The starting design is a 73-residue minibinder that lays two helices and a short strand against the protein component of ribonuclease P.

Target: MTDLMKIDRLLRRPQFLAAAKGVSQARGAVVVQQLDRADGDPSVRLGFTATRKIGGAVVRNRAKRRLREAARLLTPLHGRAGCDYVFIARMGTADRDWDRLLDDVKSALTRLATPRAASDMGDRAVSTASTPTRAATSPRPADQDR

Starting binder: DEDEEEIALMRLLNAMFNYVERLEDEGGDPNVVEAMYQLLTRLYLFVFYYYNLNGGDLDIDGEDEDEDEDEDQ

Computed backbone of the complex, before any changes:
């Protein structure tokens, strides 16, 4: 069903402001906003931003790059068609352990995909005892801190 | 003095997020952890947008590659 997800970029400030009116989740070192465009286009669009208060340009660029990589890996698995996503870097994003940053993004995306709730807990509870092969099978843009 | 105010609020929120993450890592009540994340997310976004909407502190990835659409016209 999602084997043909088109992923585009958000590059304009008004698009980021529109996403601010959607729903949001913060986990660890990221805040993710999701806006259902309700426009019939199944593409997903991704935007990345930070305030200058999190650090200088090197820090901010590293944080955004790490979020771009995490989103590239996780959005095809956990994103919803027709939605815009904005990933906001936080003070710890540039230095966060990579596996934890991946968990942050995954956690935020899966919570945004769940309509309020307990559904995600139910699925996980059924398989939790047998599951965690240890995120070691996570993707590995090993070119970064990993 | 809005920069000092924003920085102070961001540091406070960061400390509060760190506390919630520690509570989660230590096996805290998932309902309490979730409620705290929801509150902190709303506060963070309020600070993020309130102080940065038109101030130019917002660094949008890729925005400056084109002729900016006047970020605010």
């Amino acid at each position: 069903m999602t084997d043909l997800m088109k992923i585009d970029r958000l590059l304009r400030r008004p698009q980021f402001l529109a996403a601010a009116k959607g729903v949001s989740q913060a986990r660890g070192a990221v805040v993710v906003q999701q806006l259902d465009r309700a426009d019939g286009d199944p593409s997903v669009r991704l935007g990345f931003t930070a305030t200058r208060k999190i650090g200088g340009a090197v820090v901010r660029n590293r944080a955004k790059r790490r979020l771009r990589e995490a989103a590239r890996l996780l959005t095809p698995l956990h994103g919803r068609a027709g939605c815009d996503y904005v990933f906001i870097a936080r003070m710890g994003t540039a230095d966060r352990d990579w596996d934890r940053l991946l968990d942050d993004v995954k956690s935020a995306l899966t919570r945004l995909a769940t309509p309020r709730a307990a559904s995600d807990m139910g699925d996980r509870a059924v398989s939790t005892a047998s599951t965690p092969t240890r995120a070691a099978t996570s993707p590995r843009p090993a070119d970064q801190d990993r | 003095d809005e920069d000092e105010e924003e920085i102070a609020l961001m540091r406070l929120l960061n400390a509060m997020f760190n506390y919630v993450e520690r509570l989660e890592d230590e096996g805290g009540d998932p309902n309490v952890v979730e409620a705290m994340y929801q509150l902190l997310t709303r506060l963070y976004l309020f600070v993020f947008y309130y102080y940065n909407l038109n101030g130019g502190d917002l660094d949008i990835d890729g925005e400056d590659e084109d002729e900016d659409e006047d970020e605010d016209q």

The binder's first helix runs past target Lys53, Arg90 and Met91, while its second rests on the target's sheet around Val31 and Ile88. The strand pairs with the backbone of target residues 48 to 52, among lysines and arginines. All structures and binding outcomes here are computed, not measured.

The first mutant is E6M, replacing a binder glutamate that forms a salt bridge with target Lys53. It is predicted to bind no differently from the starting design, which we keep. Methionine only grazes the lysine, so the bridge seems dispensable here, perhaps because binder Asp3 and Asp57 reach the same residue.

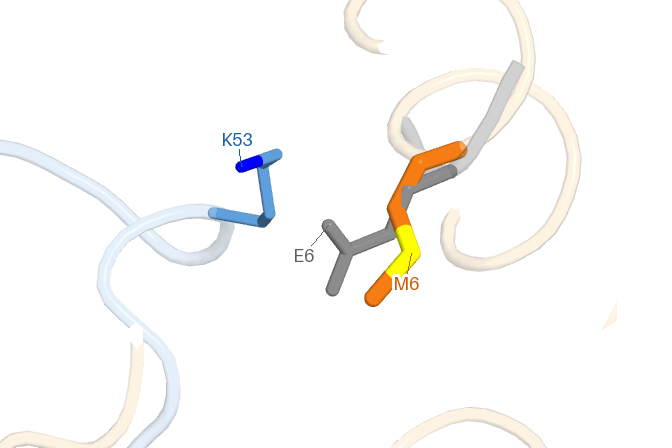
E6M beside target Lys53, with the old side chain in gray, the new one in orange and the target in blue. Dashes in these pictures mark polar contacts in a single prediction; a bond that most other predictions lack is treated as absent in the text.

In I7L/L58I, binder Ile7 lies against target Lys53, and binder Leu58 just brushes target Arg13, Thr49 and Ala50. The binder bearing both outperforms the start in the prediction and becomes the best design so far. Leu7 keeps the lysine contact, and the backbone of Ile58 hydrogen-bonds to target Arg52. A β-branched residue may suit the strand, but we cannot divide the credit.

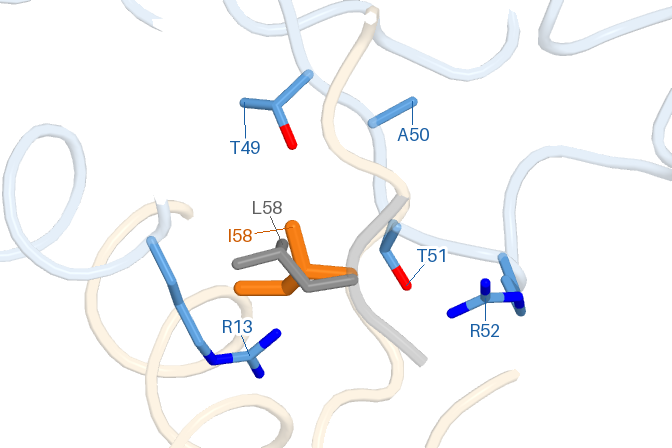
L58I with target Arg13, Thr49, Ala50, Thr51 and Arg52.

L7I/D59S restores isoleucine beside target Lys53 and replaces binder Asp59, which bridges to target Arg60 and Lys64. With these changes we expect looser binding, so neither stays. Serine preserves the backbone bonds to target Thr49 and Ala50 and hydrogen-bonds to Lys64, but forms no salt bridge. Losing charge at so basic a site is the likely cost, though position 7 may contribute.

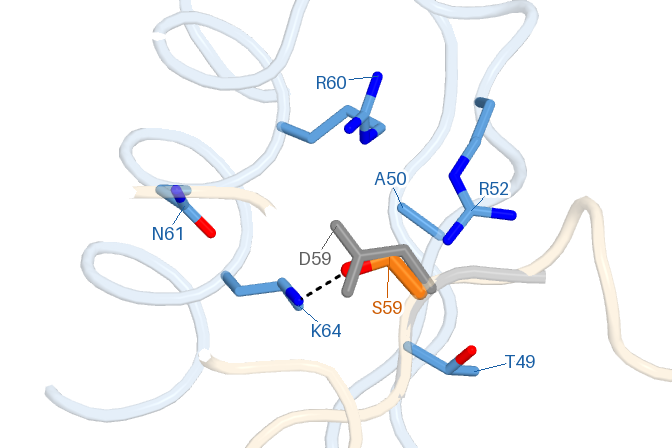
D59S among target Thr49, Ala50, Arg60 and Lys64.

E6M/R42K alters binder Glu6, which now simply leans on target Lys53, and binder Arg42, which has no lasting partner. This mutant is a weaker predicted binder than the best design so far and is dropped. Neither new side chain holds onto the target. Since E6M alone was neutral in the starting design, the contacts offer no clear explanation.

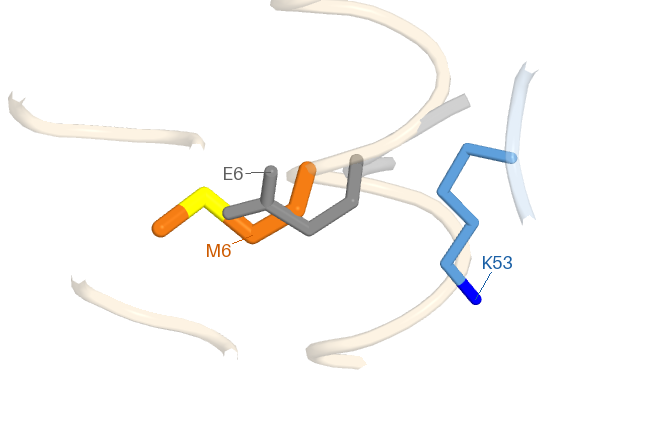
E6M near target Lys53.

E6M/I60Y pairs the same substitution with one at binder Ile60, which sits against target Arg13 and Phe16. In the model it underperforms the best design so far, and we set it aside. Tyrosine keeps both partners and adds target Thr49, but Met6 leaves target Lys53, and the bridges from binder Asp57 to Lys53 and binder Asp61 to target Lys64 disappear. Those losses may outweigh the added packing.

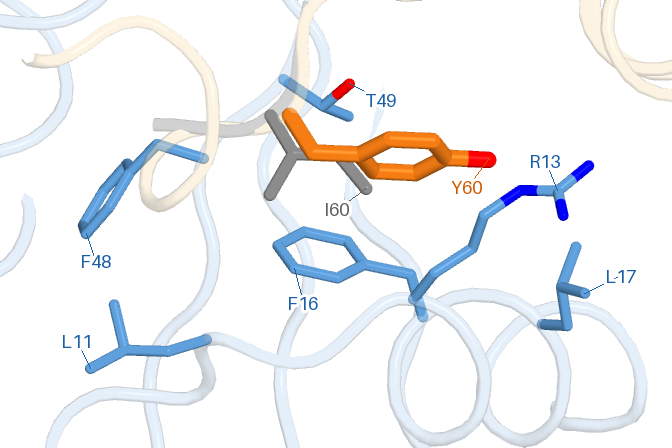
I60Y with target Arg13, Phe16 and Thr49.

N52H/D59L replaces binder Asn52, hydrogen-bonded to target Arg13, and the Asp59 that bridges to target Arg60 and Lys64. If we introduce the pair, computed binding loosens, so it goes no further. Histidine finds no regular partner. Leucine keeps the backbone pairing and lies against target Arg52 and Arg60, but its greasy surface probably cannot make up for the missing charge.

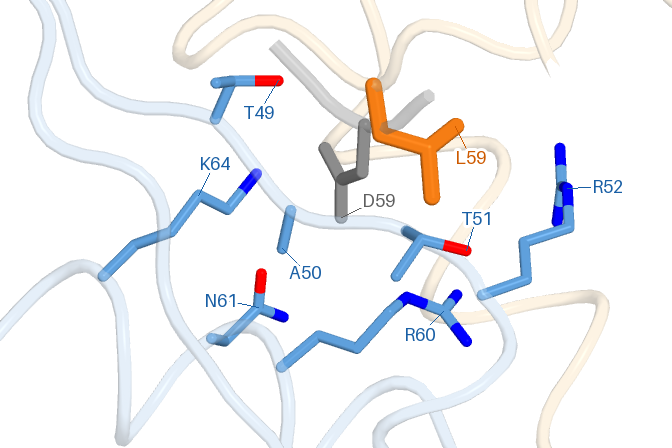
D59L among target Thr49, Ala50, Arg52, Arg60 and Lys64.

N14K/E21N changes the first helix, where binder Asn14 hydrogen-bonds to target Arg90 and touches Met91, and binder Glu21 bridges to target Arg96 and Arg100. The mutant is predicted to be a weaker binder than the best design so far and is discarded. Lys14 retains only the methionine contact, and Asn21 settles against target Gly28. Adding a positive charge and removing a negative one should both be unwelcome near these arginines.

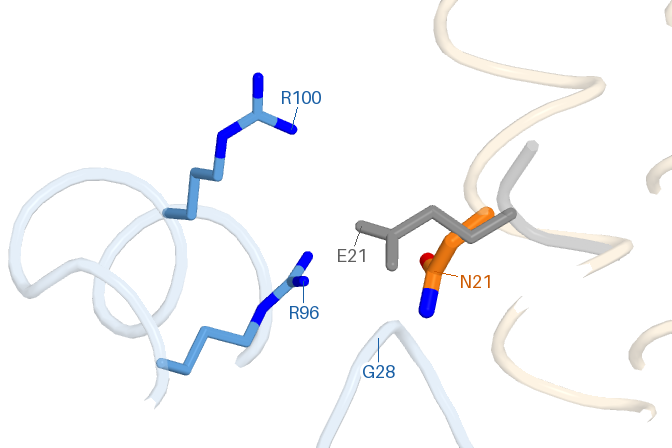
E21N with target Gly28, Arg96 and Arg100.

In M10Y/I60Y, binder Met10 only skims target Thr51, Lys53 and Met91, while binder Ile60 rests on target Arg13 and Phe16. The modelled binder outperforms the best design so far and takes its place. Tyr10 makes firm contact with the residues methionine skimmed, and Tyr60 keeps isoleucine's partners. The ring at position 10 plausibly fills spare room. I60Y fared differently alongside E6M, but neither tyrosine is tested alone.

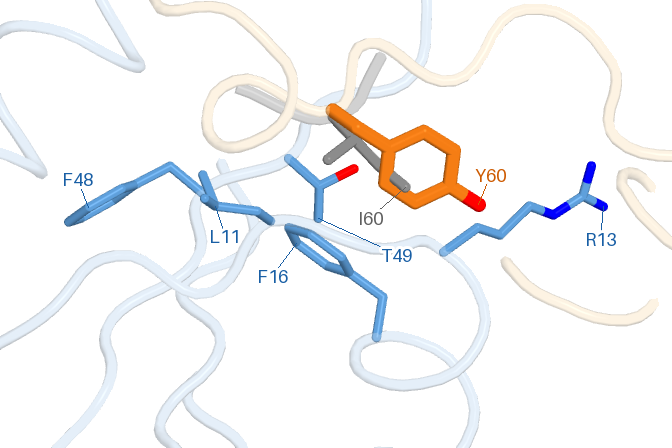
I60Y with target Arg13 and Phe16 among the surrounding residues.

N52Y/E69A replaces binder Asn52, now only lightly touching target Arg13, and binder Glu69, which has no persistent contact. Predicted binding holds steady, and the pair is not adopted. Tyr52 lies against target Arg13 and Leu17, while Ala69 stays unengaged. There appears to be room for a ring here, but no evident reward.

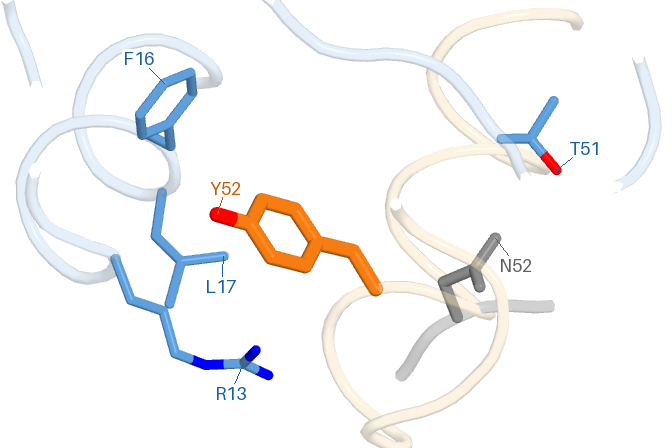
N52Y with target Arg13, Phe16, Leu17 and Thr51.

E65D shortens a glutamate in the binder's acidic tail that bridges to target Arg9. Its computed binding is no different from that of the best design so far, so glutamate stays. Aspartate loses the bridge, which suggests that this peripheral pairing is worth little.

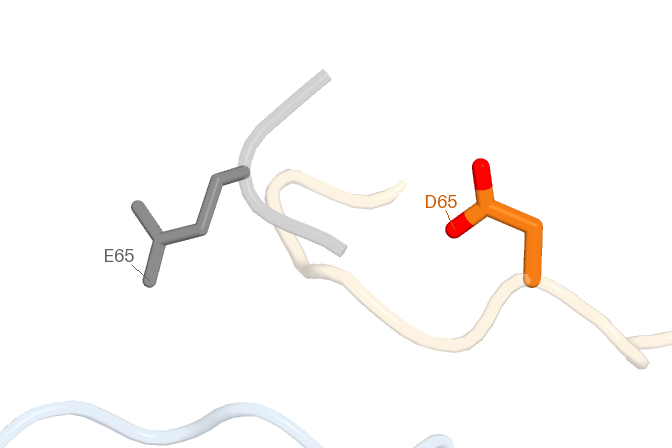
E65D, with no target residue near enough to draw.

L45F/D61E alters binder Leu45, seated on target Val31, and binder Asp61, which lies against target Phe48, pairs with its backbone and bridges to target Arg68. The mutant underperforms the best design so far by a wide predicted margin and is rejected. Phe45 shifts to target Ala20 and Gln33. Glu61 loses the backbone bond and the bridge, only grazing target Phe16, Phe48 and Lys64. The longer acid may unseat the end of the strand, although the bulky ring could also be responsible.

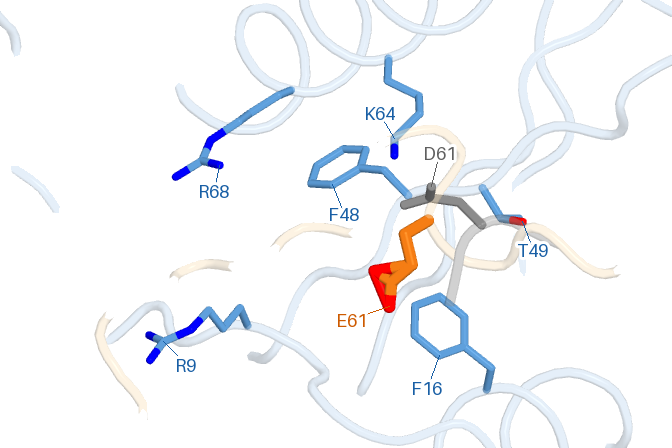
D61E with target Phe16, Phe48, Lys64 and Arg68.

Y44W/D59H replaces binder Tyr44, which contacts target Val31 and Arg90 and hydrogen-bonds to the Ala89 backbone, and Asp59, the partner of target Arg60 and Lys64. The prediction is looser binding, and we keep neither. Tryptophan adds target Ile88 but loses the hydrogen bond, histidine retains only the backbone bonds, and binder Tyr10 slips off target Thr51 and Lys53. As with serine and leucine, losing the acid at 59 is a plausible cause, though again it has company.

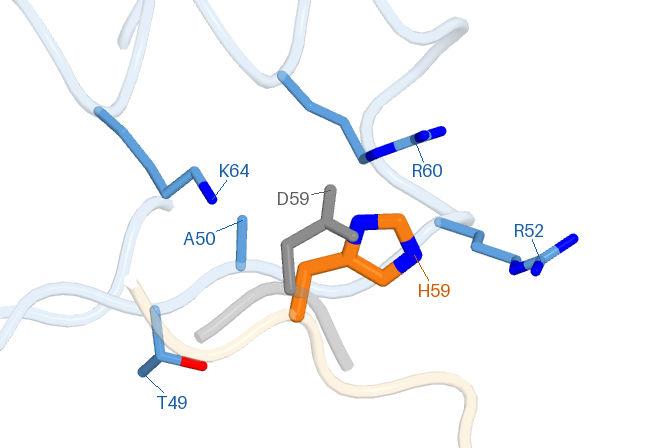
D59H among target Thr49, Ala50, Arg52, Arg60 and Lys64.

Y44F/L45E removes the hydroxyl from that same binder tyrosine and puts an acid in place of Leu45, over target Val31. Predicted binding is no different from the best design so far, which stands. Phe44 contacts target Val31, Ile88 and Arg90, and Glu45 hydrogen-bonds to target Ser24 and Gln33. Either the hydroxyl and the leucine matter little, or the new contacts compensate.

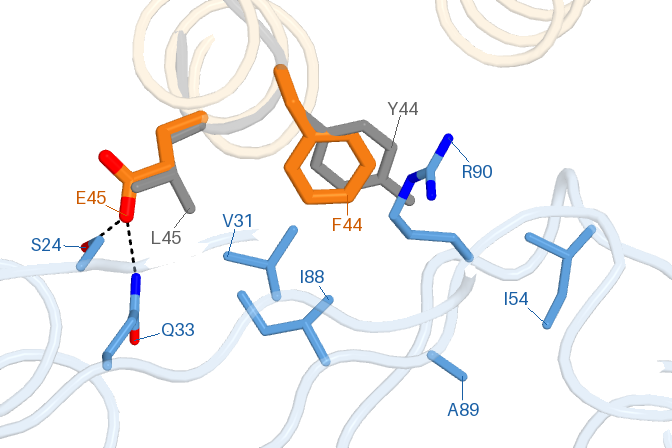
Y44F and L45E with target Ser24, Val31, Gln33, Ile88 and Arg90.

E63D shortens a binder loop glutamate with no consistent partner. The binder bearing it is expected to perform like the best design so far, and it is not carried forward. Aspartate gains a bridge to target Arg9, but that pairing again seems to count for little.

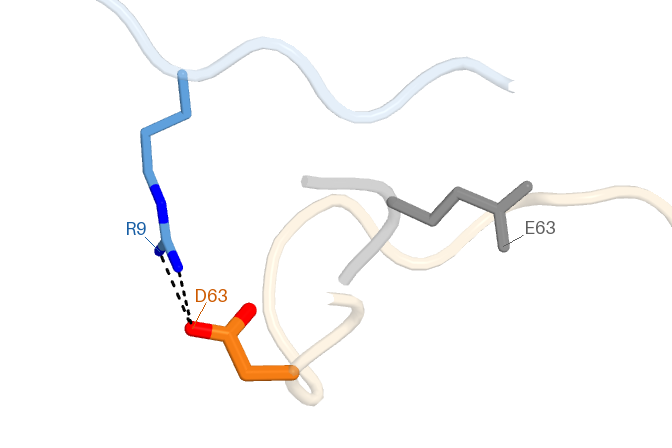
E63D beside target Arg9.

D25N/E65Q neutralizes binder Asp25, bridged to target Arg100, and binder Glu65, bridged to target Arg9. With both amides in place, modelled binding is steady, and we retain the acids. Asn25 only brushes its arginine and Gln65 lets go. These bridges are probably exposed enough that water competes well for them.

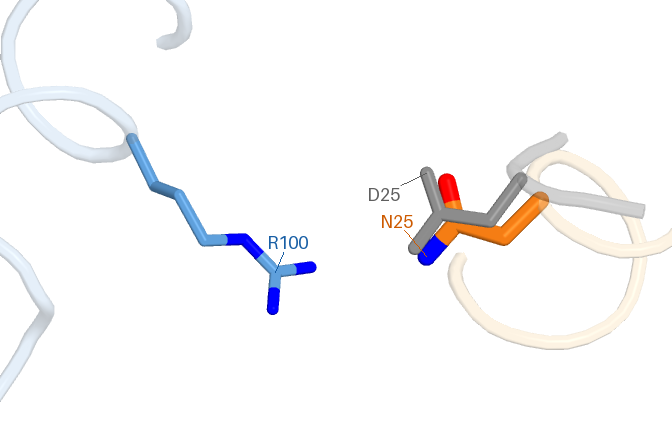
D25N beside target Arg100.

E21D shortens binder Glu21, which bridges to target Arg96 and Arg100 but also lies close to target Asp104. This mutant is a stronger predicted binder than the best design so far and replaces it. Aspartate keeps both bridges without the close approach to Asp104, and binder Tyr37 gains contact with target Ala26 and a hydrogen bond to the Gly28 backbone. This substitution is isolated, so the gain is its own, probably through reduced repulsion and closer seating.

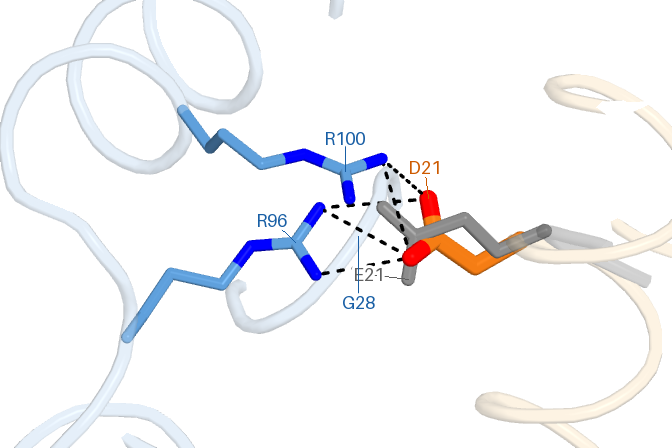
E21D with target Gly28, Arg96 and Arg100.

The best design overall carries I7L/M10Y/E21D/L58I/I60Y. It is predicted to bind far better than the start, with a confidently modelled interface.

Final binder: DEDEEELALYRLLNAMFNYVDRLEDEGGDPNVVEAMYQLLTRLYLFVFYYYNLNGGDIDYDGEDEDEDEDEDQ

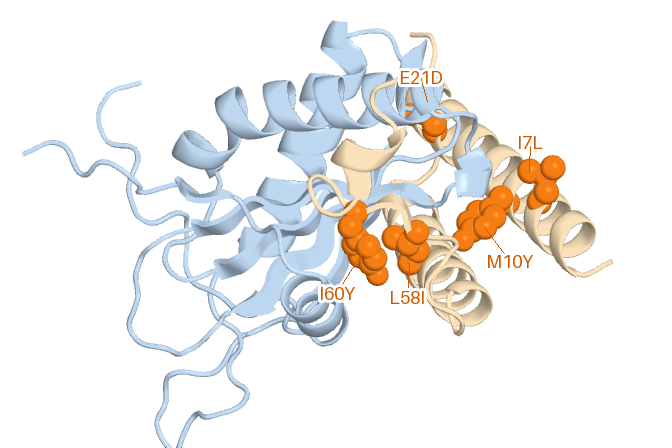
The final complex, with the target in pale blue, the binder in pale orange and the side chains that differ from the start as orange spheres.

For this target, the predictions favor well-placed acids around an aromatic and aliphatic center. The clearest preference is aspartate at binder position 21, reaching target Arg96 and Arg100 while avoiding Asp104. They also favor a strand paired with the target's backbone, with Asp59 facing target Arg60 and Lys64 and Asp61 facing target Arg68, although that evidence comes from double mutants.

In the center, binder Phe17, Tyr37, Phe48 and Tyr49 cover the target's sheet and its flanks, but were never varied. Position 44 accepts tyrosine, or phenylalanine when paired with Glu45. Leu7 with Ile58, and Tyr10 with Tyr60, are favored as pairs, the tyrosines lying against target Thr51 and Lys53 and target Arg13 and Phe16, respectively.

The changes to avoid, on these predictions, are removing the acid at 59, combining Phe45 with Glu61, and combining Lys14 with Asn21. Met6 brings no benefit in any mutant tried. Salt bridges from binder positions 25, 63 and 65 come and go with little computed effect, so where an acid sits appears to matter more than how many bridges the binder makes.